Side-chain substitutions in a minibinder designed against GDP-mannose pyrophosphatase

The target is a GDP-mannose pyrophosphatase from a Planctomycetaceae bacterium. The site addressed here comprises one face of a helix, the exposed edge of a neighbouring strand, and a short stretch of strand and loop beside them.

The target sequence is: MSKSPDLNVIARGRFVRLVNDNGWEYAERERGHDVVAIVAVTDQDELILTEQYRPAVKRRVIDIPAGLAGDTEDFDGESSATAAARELEEETGYIATSFRELCTVPTSPGLTSETVTIYLAEGLTKHGEGGGDESESIVVHTVALHKLAVWLRARERESMLIDPKVFAGVWLREQAVDSSKSCDPVEE

The starting design, a minibinder of 67 residues, is: SRRRREELERELKYLEDNLEPATMLLKRAIRKAKREGPTEQSIRVIEILIERIIELIIQIIEVLRQM

Structure prediction before any mutation:
Amino acid sequence: MSKSPDLNVIARGRFVRLVNDNGWEYAERERGHDVVAIVAVTDQDELILTEQYRPAVKRRVIDIPAGLAGDTEDFDGESSATAAARELEEETGYIATSFRELCTVPTSPGLTSETVTIYLAEGLTKHGEGGGDESESIVVHTVALHKLAVWLRARERESMLIDPKVFAGVWLREQAVDSSKSCDPVEE
Amino acid sequence: SRRRREELERELKYLEDNLEPATMLLKRAIRKAKREGPTEQSIRVIEILIERIIELIIQIIEVLRQM
Repeated sequence: MSKSPDLNVIARGRFVRLVNDNGWEYAERERGHDVVAIVAVTDQDELILTEQYRPAVKRRVIDIPAGLAGDTEDFDGESSATAAARELEEETGYIATSFRELCTVPTSPGLTSETVTIYLAEGLTKHGEGGGDESESIVVHTVALHKLAVWLRARERESMLIDPKVFAGVWLREQAVDSSKSCDPVEE
Repeated sequence: SRRRREELERELKYLEDNLEPATMLLKRAIRKAKREGPTEQSIRVIEILIERIIELIIQIIEVLRQM
């Protein structure tokens, strides 16, 4: 029986493997879980952000809530929307009543096969403290959208990094909101 | 018509995609209230989720009646 000769595993960790795909080396998750991220905005136009230390960059990183869909046996078969709701609640303590899929984007396609599906979450109510599981130590920030740029610059002065999903998420939400407010149909 | 049916199917998918998370969150909220003891806030969260689920079910029924 022939196998595809184009994908070879060079090294394998518990969670990530290094592959050679027809001459291209990249990292891929050992389990093929979807990644979800959540643009969560309060009724007061405040964006929910996370802050956590990331060993790969040795810095604290500002991000939007994100996690793996079905990453344990307890969550096998959950939809990506359900995973987004669960991750939002676990990391930030917020529940949301509305989830809308915005887009799927790559994380760093020159280094990894990872893609992330970004959801818009609305109708937020604080239910718990968040902070993630015992190993994550997530700090939650609630930042007015109109102050976000100034706030992010202050974090950079504190030597934090800003994940691209923060910028992409805000832009994607603005496109979704503008579309629902509706431009006139394009005339021919 | 095919176009109308396709619009209804997309709406139904959206409603179903929101019903599952709301149901999961309700179950988690109830377990949390049982584990930690109910508070005014935990009861409010449960009420919000129940109201949302009822709204979604009514909308699903309305879409199904048009198909």

Two binder helices meet the site. On the first, Tyr14 and Asn18 reach the target strand, Glu20, Pro21, Met24, Leu25 and Arg28 lie along the target helix, and Lys32 rests against target His127. The second contributes Gln41, Val45, Ile48, Leu49 and Arg52. All structures and binding changes described here are computed predictions, not measurements. Each variant is made from, and compared with, the best design so far, called the baseline.

Asn18→Trp + Lys32→Ile gives a much poorer predicted binder. In the baseline, binder Asn18 hydrogen bonds to the backbone of target Phe99, and binder Lys32 lies against target His127. The variant cannot be placed on the target with confidence, so its contacts are unknown. A bulky indole may fit badly where a small amide meets a strand edge, but either substitution could be responsible.

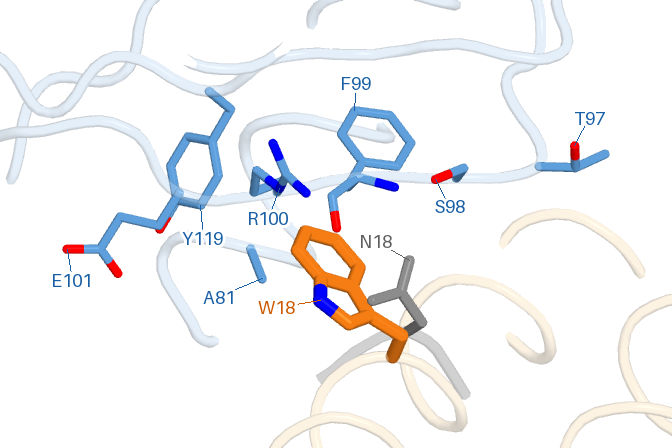
Binder Asn18→Trp near target Ser98, Phe99 and Arg100, with the old side chain in gray, the new one in orange and target residues in blue. Throughout, dashed lines are the polar contacts of just the one model drawn; the text goes by what most predictions agree on, which may be fewer bonds.

Asp17→Trp + Glu20→Asn is a poorer predicted binder. Binder Asp17 only grazes target Ala81, whereas the tryptophan spreads over Ala81, Phe99, Arg100 and Tyr119. Meanwhile, the shorter, neutral Asn20 loses the glutamate's hydrogen bonds to target Ser79 and Thr82, and binder Pro21 exchanges its contact with Thr82 for one with Phe99. The added packing apparently does not compensate for the loss of polar bonds at the start of the target helix.

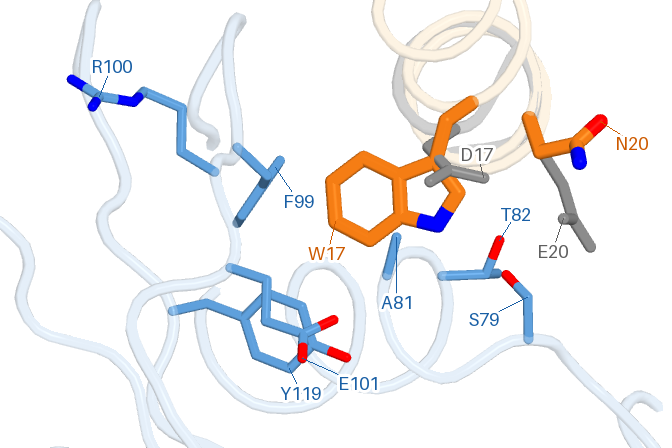
Binder Asp17→Trp + Glu20→Asn, with target Ser79, Ala81, Thr82, Phe99, Arg100 and Tyr119.

With Gln41→Gly + Ile48→Phe, the design becomes a far poorer predicted binder. Binder Gln41 originally hydrogen bonds to the backbone of target Lys126, and Ile48 sits against target Thr125; no reliable arrangement emerges for the variant. Glycine removes the bonding side chain and tends to destabilize helices, while phenylalanine needs more room than isoleucine, so both are plausible causes.

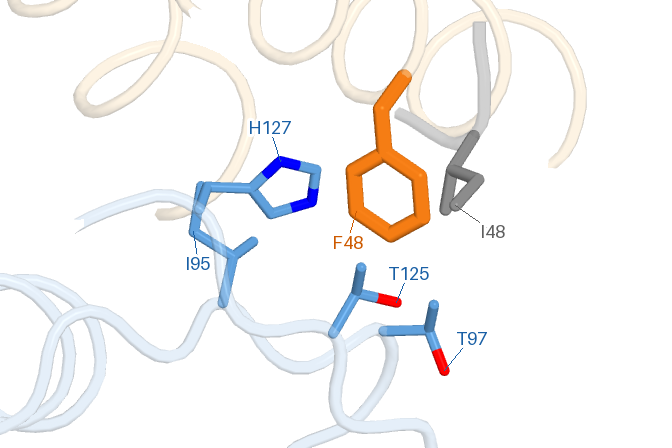
Binder Ile48→Phe among target Ile95, Thr97, Thr125 and His127.

Glu20→Tyr + Val45→His also yields a much poorer predicted binder. It replaces the carboxylate that bonds to target Ser79 and Thr82 with an aromatic ring, and puts a polar imidazole where valine nestles against target Ile95 and His127. Either could disrupt the fit, but the modelled complex is too uncertain to show how.

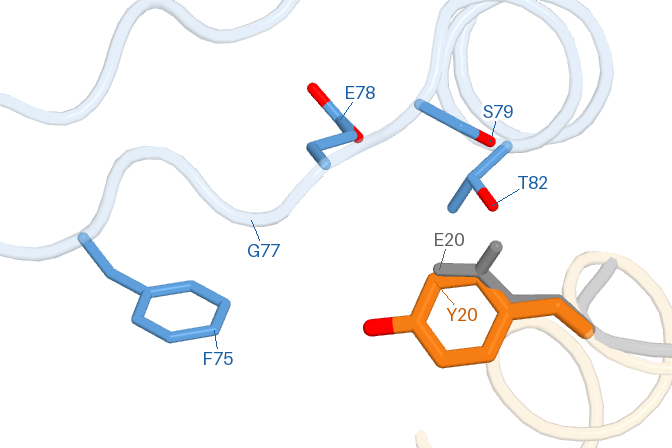
Binder Glu20→Tyr beside target Glu78, Ser79 and Thr82.

The variant Glu20→Arg + Ile48→Leu is a poorer predicted binder. Arginine cannot accept hydrogen bonds from hydroxyl groups as glutamate does, and it merely brushes target Ser79 and Thr82. Binder Leu48 likewise keeps only a marginal contact with target Thr125. Elsewhere, binder Lys13 gains a salt bridge to target Glu101, while binder Asp17 settles against Ala81 and approaches the like charge of Glu101. Every replacement of Glu20 so far accompanies a loss, although none is tested alone.

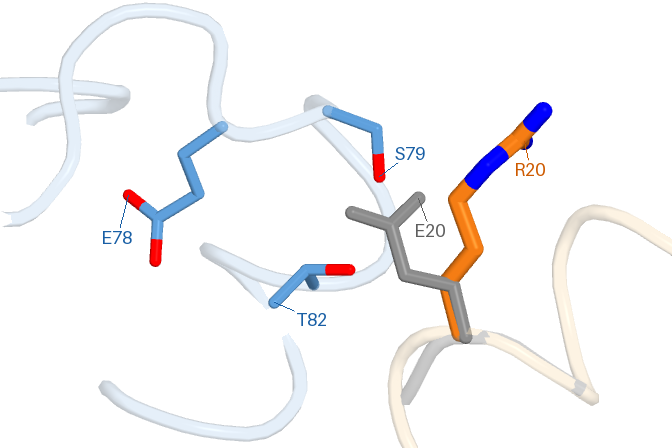
Binder Glu20→Arg with target Glu78, Ser79 and Thr82.

Leu15→Val + Gln41→Asn produces a better predicted binder. Binder position 15 has no persistent target contact with either side chain, and Asn41 makes the same hydrogen bond to the backbone of target Lys126 as the glutamine. A shorter amide might hold that bond with less flexibility, but the contacts do not explain the gain. Both substitutions enter the baseline.

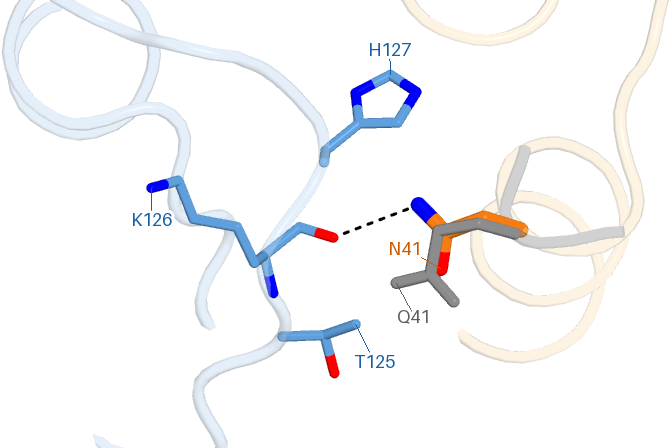
Binder Gln41→Asn next to target Thr125, Lys126 and His127.

Against this new baseline, Tyr14→Ile + Asp17→Asn is a poorer predicted binder. Binder Tyr14 hydrogen bonds to target Ser98 and leans on Arg100, whereas isoleucine, shorter and without a hydroxyl, makes no lasting contact. Binder position 17 skims target Ala81 as before, which makes the missing tyrosine the likelier cause.

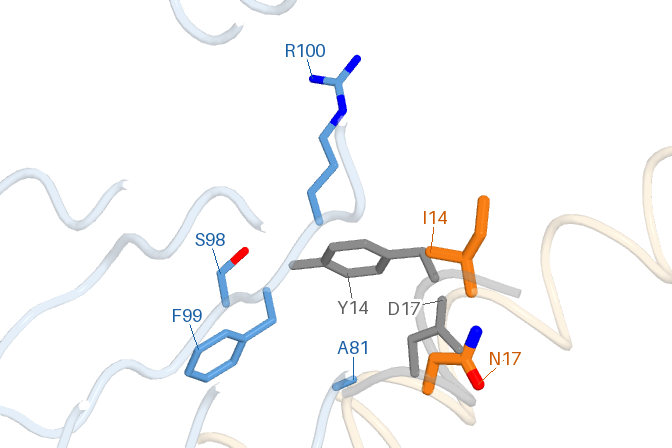
Binder Tyr14→Ile + Asp17→Asn, with target Ala81, Ser98, Phe99 and Arg100.

Arg28→Lys + Ala29→Pro makes the design a much poorer predicted binder. Binder Arg28 forms salt bridges with both Glu89 and Glu90 of the target helix, while the lysine here pairs with Glu89 alone. Pro29 meets target His127 more fully than the alanine does, but binder Lys32 loses its contact with that ring. Proline lacks the backbone amide hydrogen that a helix relies on, so distortion of the first helix probably contributes.

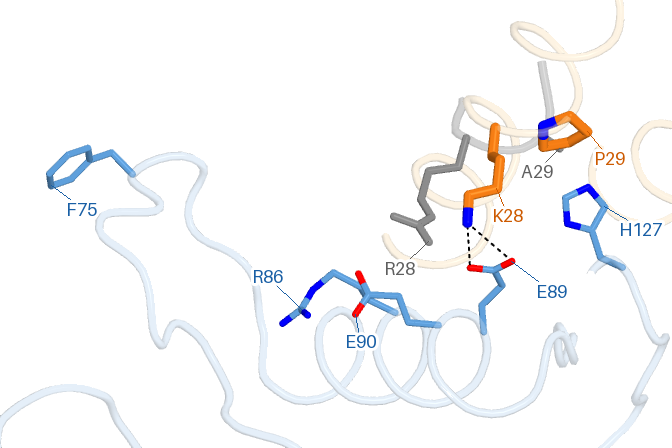
Binder Arg28→Lys + Ala29→Pro, with target Arg86, Glu89, Glu90 and His127.

Met24→Leu + Leu49→Phe is a poorer predicted binder. The flexible methionine lies across target Thr82, Ala85 and Arg86, of which the branched leucine reaches only Thr82. At binder position 49, phenylalanine extends the contact with target Ile95 to Ala96 and Thr97. However, binder Leu25 parts from target Glu89, Asn41 from the Lys126 backbone, and Ile48 from Thr125. The larger ring may gain its contacts by lifting its neighbours away.

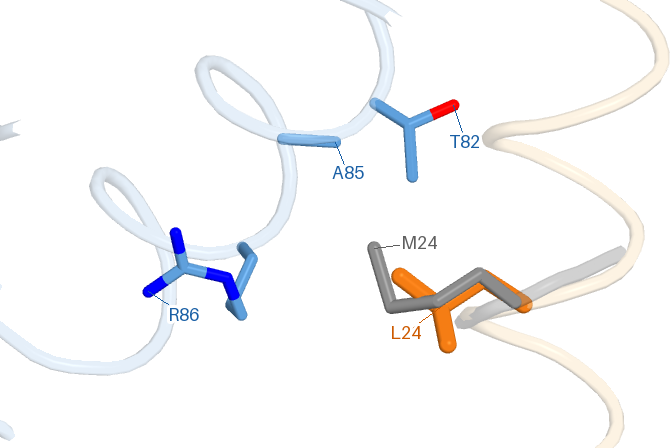
Binder Met24→Leu facing target Thr82, Ala85 and Arg86.

Combining Asp17→Asn + Arg28→Lys again gives a poorer predicted binder. This time the lysine retains the salt bridges to both target Glu89 and Glu90, and binder position 17 stays at the fringe of target Ala81. The visible loss is between binder Leu25 and target Ala85. Arginine's broad guanidinium group may seat the helix in a way that charge alone does not, though an effect of Asn17 cannot be excluded.

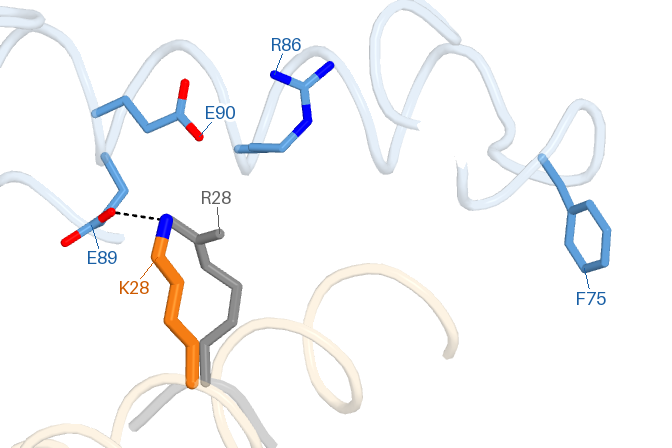
Binder Arg28→Lys near target Arg86, Glu89 and Glu90.

With Ala22→Met + Gln59→Glu, the design is a better predicted binder. Binder Ala22 has no stable contact with the target, but methionine reaches Thr97 and Phe99 on the strand. Binder position 59 remains out of contact, and Leu25 gives up its packing against target Glu89. The gain most likely comes from a flexible nonpolar chain filling unused space, although the added charge at position 59 is not tested separately. Both substitutions are carried forward.

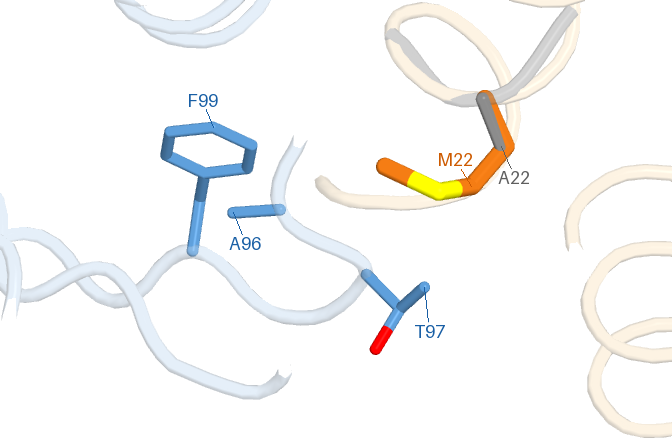
Binder Ala22→Met alongside target Ala96, Thr97 and Phe99.

Leu25→Gly, made alone, is a roughly equivalent predicted binder. The leucine's contacts with target Ala85 and Ile95 disappear, as do those of binder Met24 with Ala85 and Arg86. Binder Arg28 loses its salt bridge to target Glu90 and comes to rest against Arg86. The contacts do not explain why these losses cost so little, but the leucine appears dispensable in this setting. The baseline keeps Leu25.

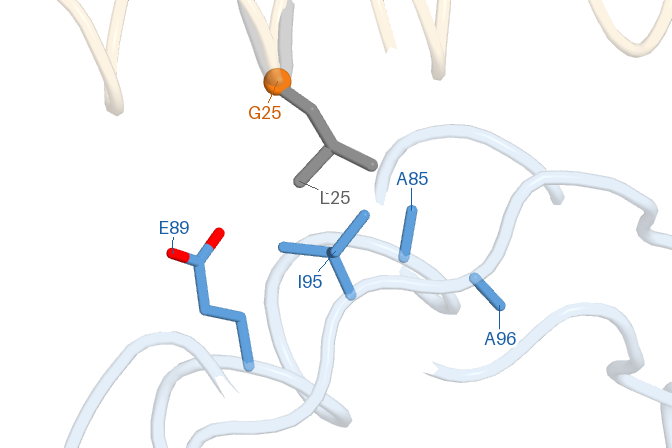
Binder Leu25→Gly with target Ala85, Glu89, Ile95 and Ala96.

Leu49→Ala, also made alone, is a poorer predicted binder. Alanine falls short of target Ile95, which the leucine covers. Binder Asn41 gains hydrogen bonds and packing with target His127, but Met22 loses target Phe99 and Met24 loses Ala85 and Arg86. Here the effect belongs to a single position, and the distant changes suggest that Leu49 helps to set how both helices sit on the site.

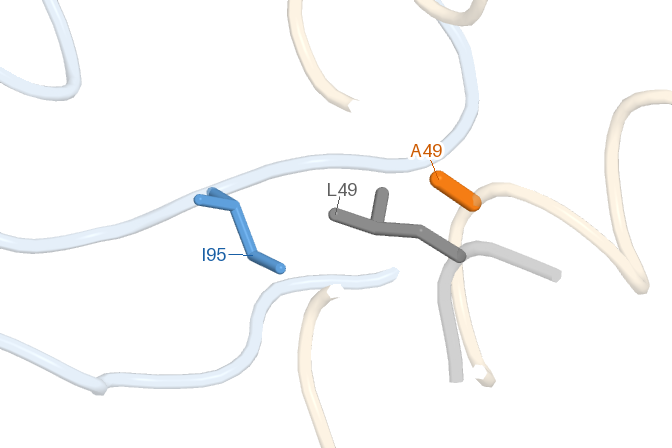
Binder Leu49→Ala opposite target Ile95.

Ala29→Ser + Leu49→Thr results in a far poorer predicted binder. Serine, like the alanine it replaces, hardly reaches target His127, and threonine loses the leucine's contact with Ile95. Binder Met24 withdraws from target Ala85 and Arg86, and Leu25 from Ala85. Binder Asn18 gains packing against target Phe99, but Asp17 nears the negative charge of Glu101. The pattern resembles that of Leu49→Ala, perhaps aggravated because both new residues are polar and less suited to a helix.

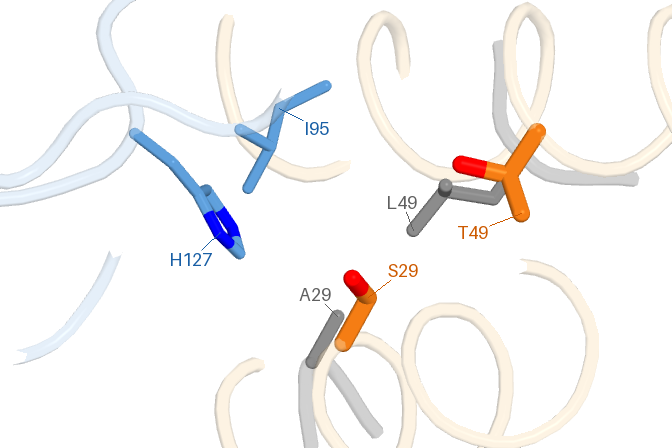
Binder Ala29→Ser + Leu49→Thr, with target Ile95 and His127.

Asn18→Phe + Leu49→Phe is a much poorer predicted binder. The substitutions remove the amide that bonds to the backbone of target Phe99 and enlarge the residue facing Ile95, and no dependable model of the complex results. Both variants with an aromatic residue at binder position 18 behave this way, which suggests that the strand edge prefers a small polar partner, although each carries a second substitution.

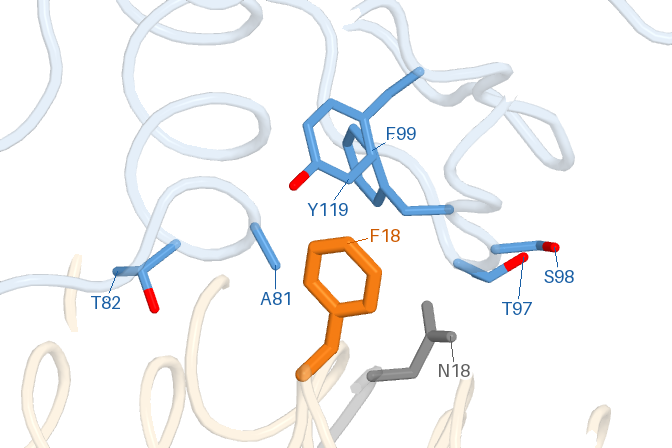
Binder Asn18→Phe among target Ala81, Thr97, Ser98 and Phe99.

The single substitution Pro21→Ala gives a better predicted binder. The proline rests against target Ala81 and Thr82; alanine keeps the contact with Thr82 and adds a hydrogen bond to it through its own backbone. Binder Asn18 now also packs against target Phe99, and Glu20 bonds to the backbone of Ser79. Removing the proline ring restores an amide hydrogen and probably lets the first helix settle more closely on the site. Ala21 joins the baseline.

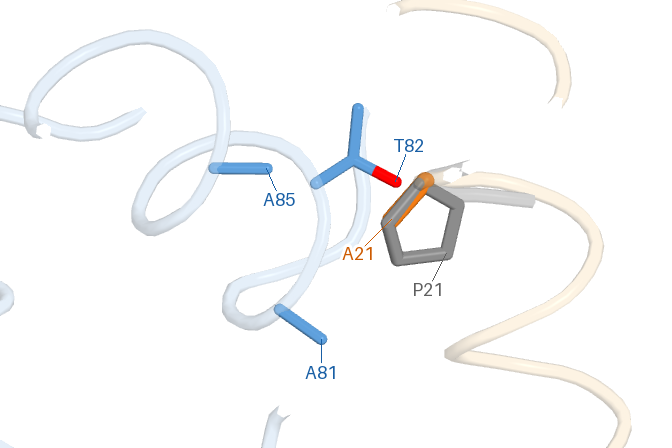
Binder Pro21→Ala beside target Ala81, Thr82 and Ala85.

Leu25→Val + Val45→Leu is a poorer predicted binder. Val25 keeps the contact with target Ile95 but not Ala85. Leu45 touches target Ile95 and His127 just as the valine does, yet binder Asn41, one turn away, loses its bond to the Lys126 backbone. Since position 25 tolerates glycine in an earlier baseline, crowding at position 45 is a reasonable inference, though valine's branching could carry its own cost at 25.

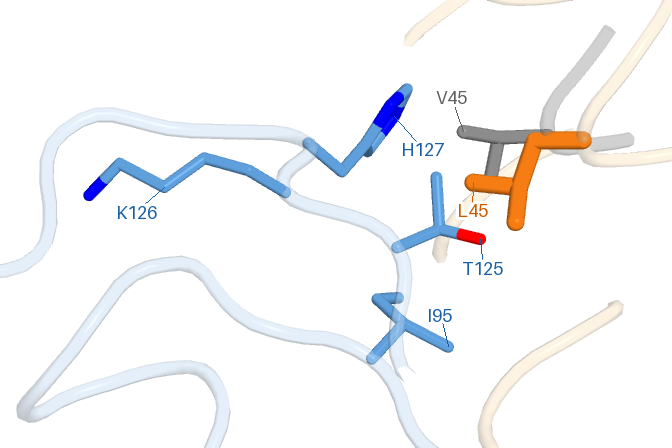
Binder Val45→Leu with target Ile95, Thr125, Lys126 and His127.

Lys32→His + Ile48→Gln yields a poorer predicted binder. Histidine preserves the lysine's contact with target His127, and glutamine forms a hydrogen bond to Thr125, where the baseline isoleucine only brushes Thr97 and Thr125. These contacts offer no clear reason for the decline, and they show that an extra hydrogen bond need not improve the prediction.

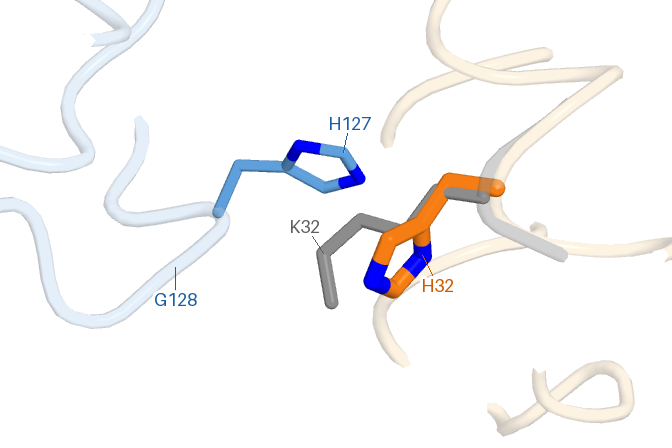
Binder Lys32→His next to target His127 and Gly128.

The best design overall carries Leu15→Val + Pro21→Ala + Ala22→Met + Gln41→Asn + Gln59→Glu. It is a far better predicted binder than the starting design, and its interface is modelled with confidence.

Its sequence is: SRRRREELERELKYVEDNLEAMTMLLKRAIRKAKREGPTENSIRVIEILIERIIELIIEIIEVLRQM

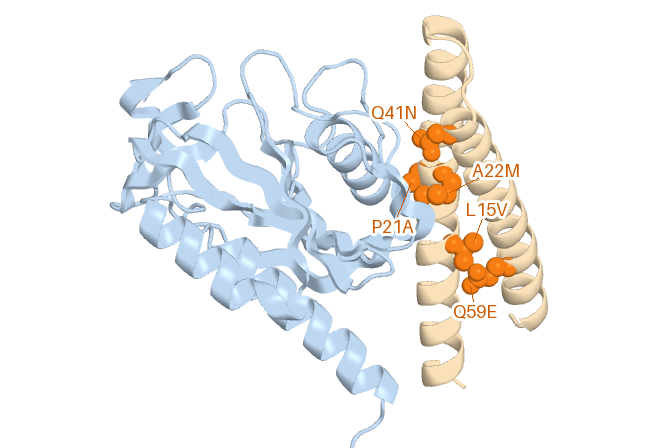
The whole final complex, with the target in pale blue, the binder in pale orange and the side chains that differ from the start as orange spheres.

Along the target helix, the predictions favor a binder with glutamate at position 20 to bond with Ser79 and Thr82, alanine rather than proline at 21, methionine at 24 to span Thr82, Ala85 and Arg86, and arginine at 28 to pair with Glu89 and Glu90. Along the target strand, they favor tyrosine at 14 for Ser98, a small amide at 18 for the Phe99 backbone, and a long nonpolar side chain at 22. Binder Arg52 bonds to the backbone of target Thr97 but is never varied. Around target Ile95 and the segment from Thr125 to His127, the preferred binder residues are leucine at 49, valine at 45, isoleucine at 48, asparagine at 41 and lysine at 32. Only positions 21, 25 and 49 are tested singly, with Leu25 appearing dispensable, so the other preferences are inferred from paired substitutions.

The predictions disfavor aromatic residues at binder position 18, replacement of Glu20, proline within the contacting stretch of the first helix, and either smaller or bulkier residues at 49. More generally, they favor filling open space while preserving the existing hydrogen bonds and packing, since several variants that gain contacts in one place lose them in another and are poorer predicted binders.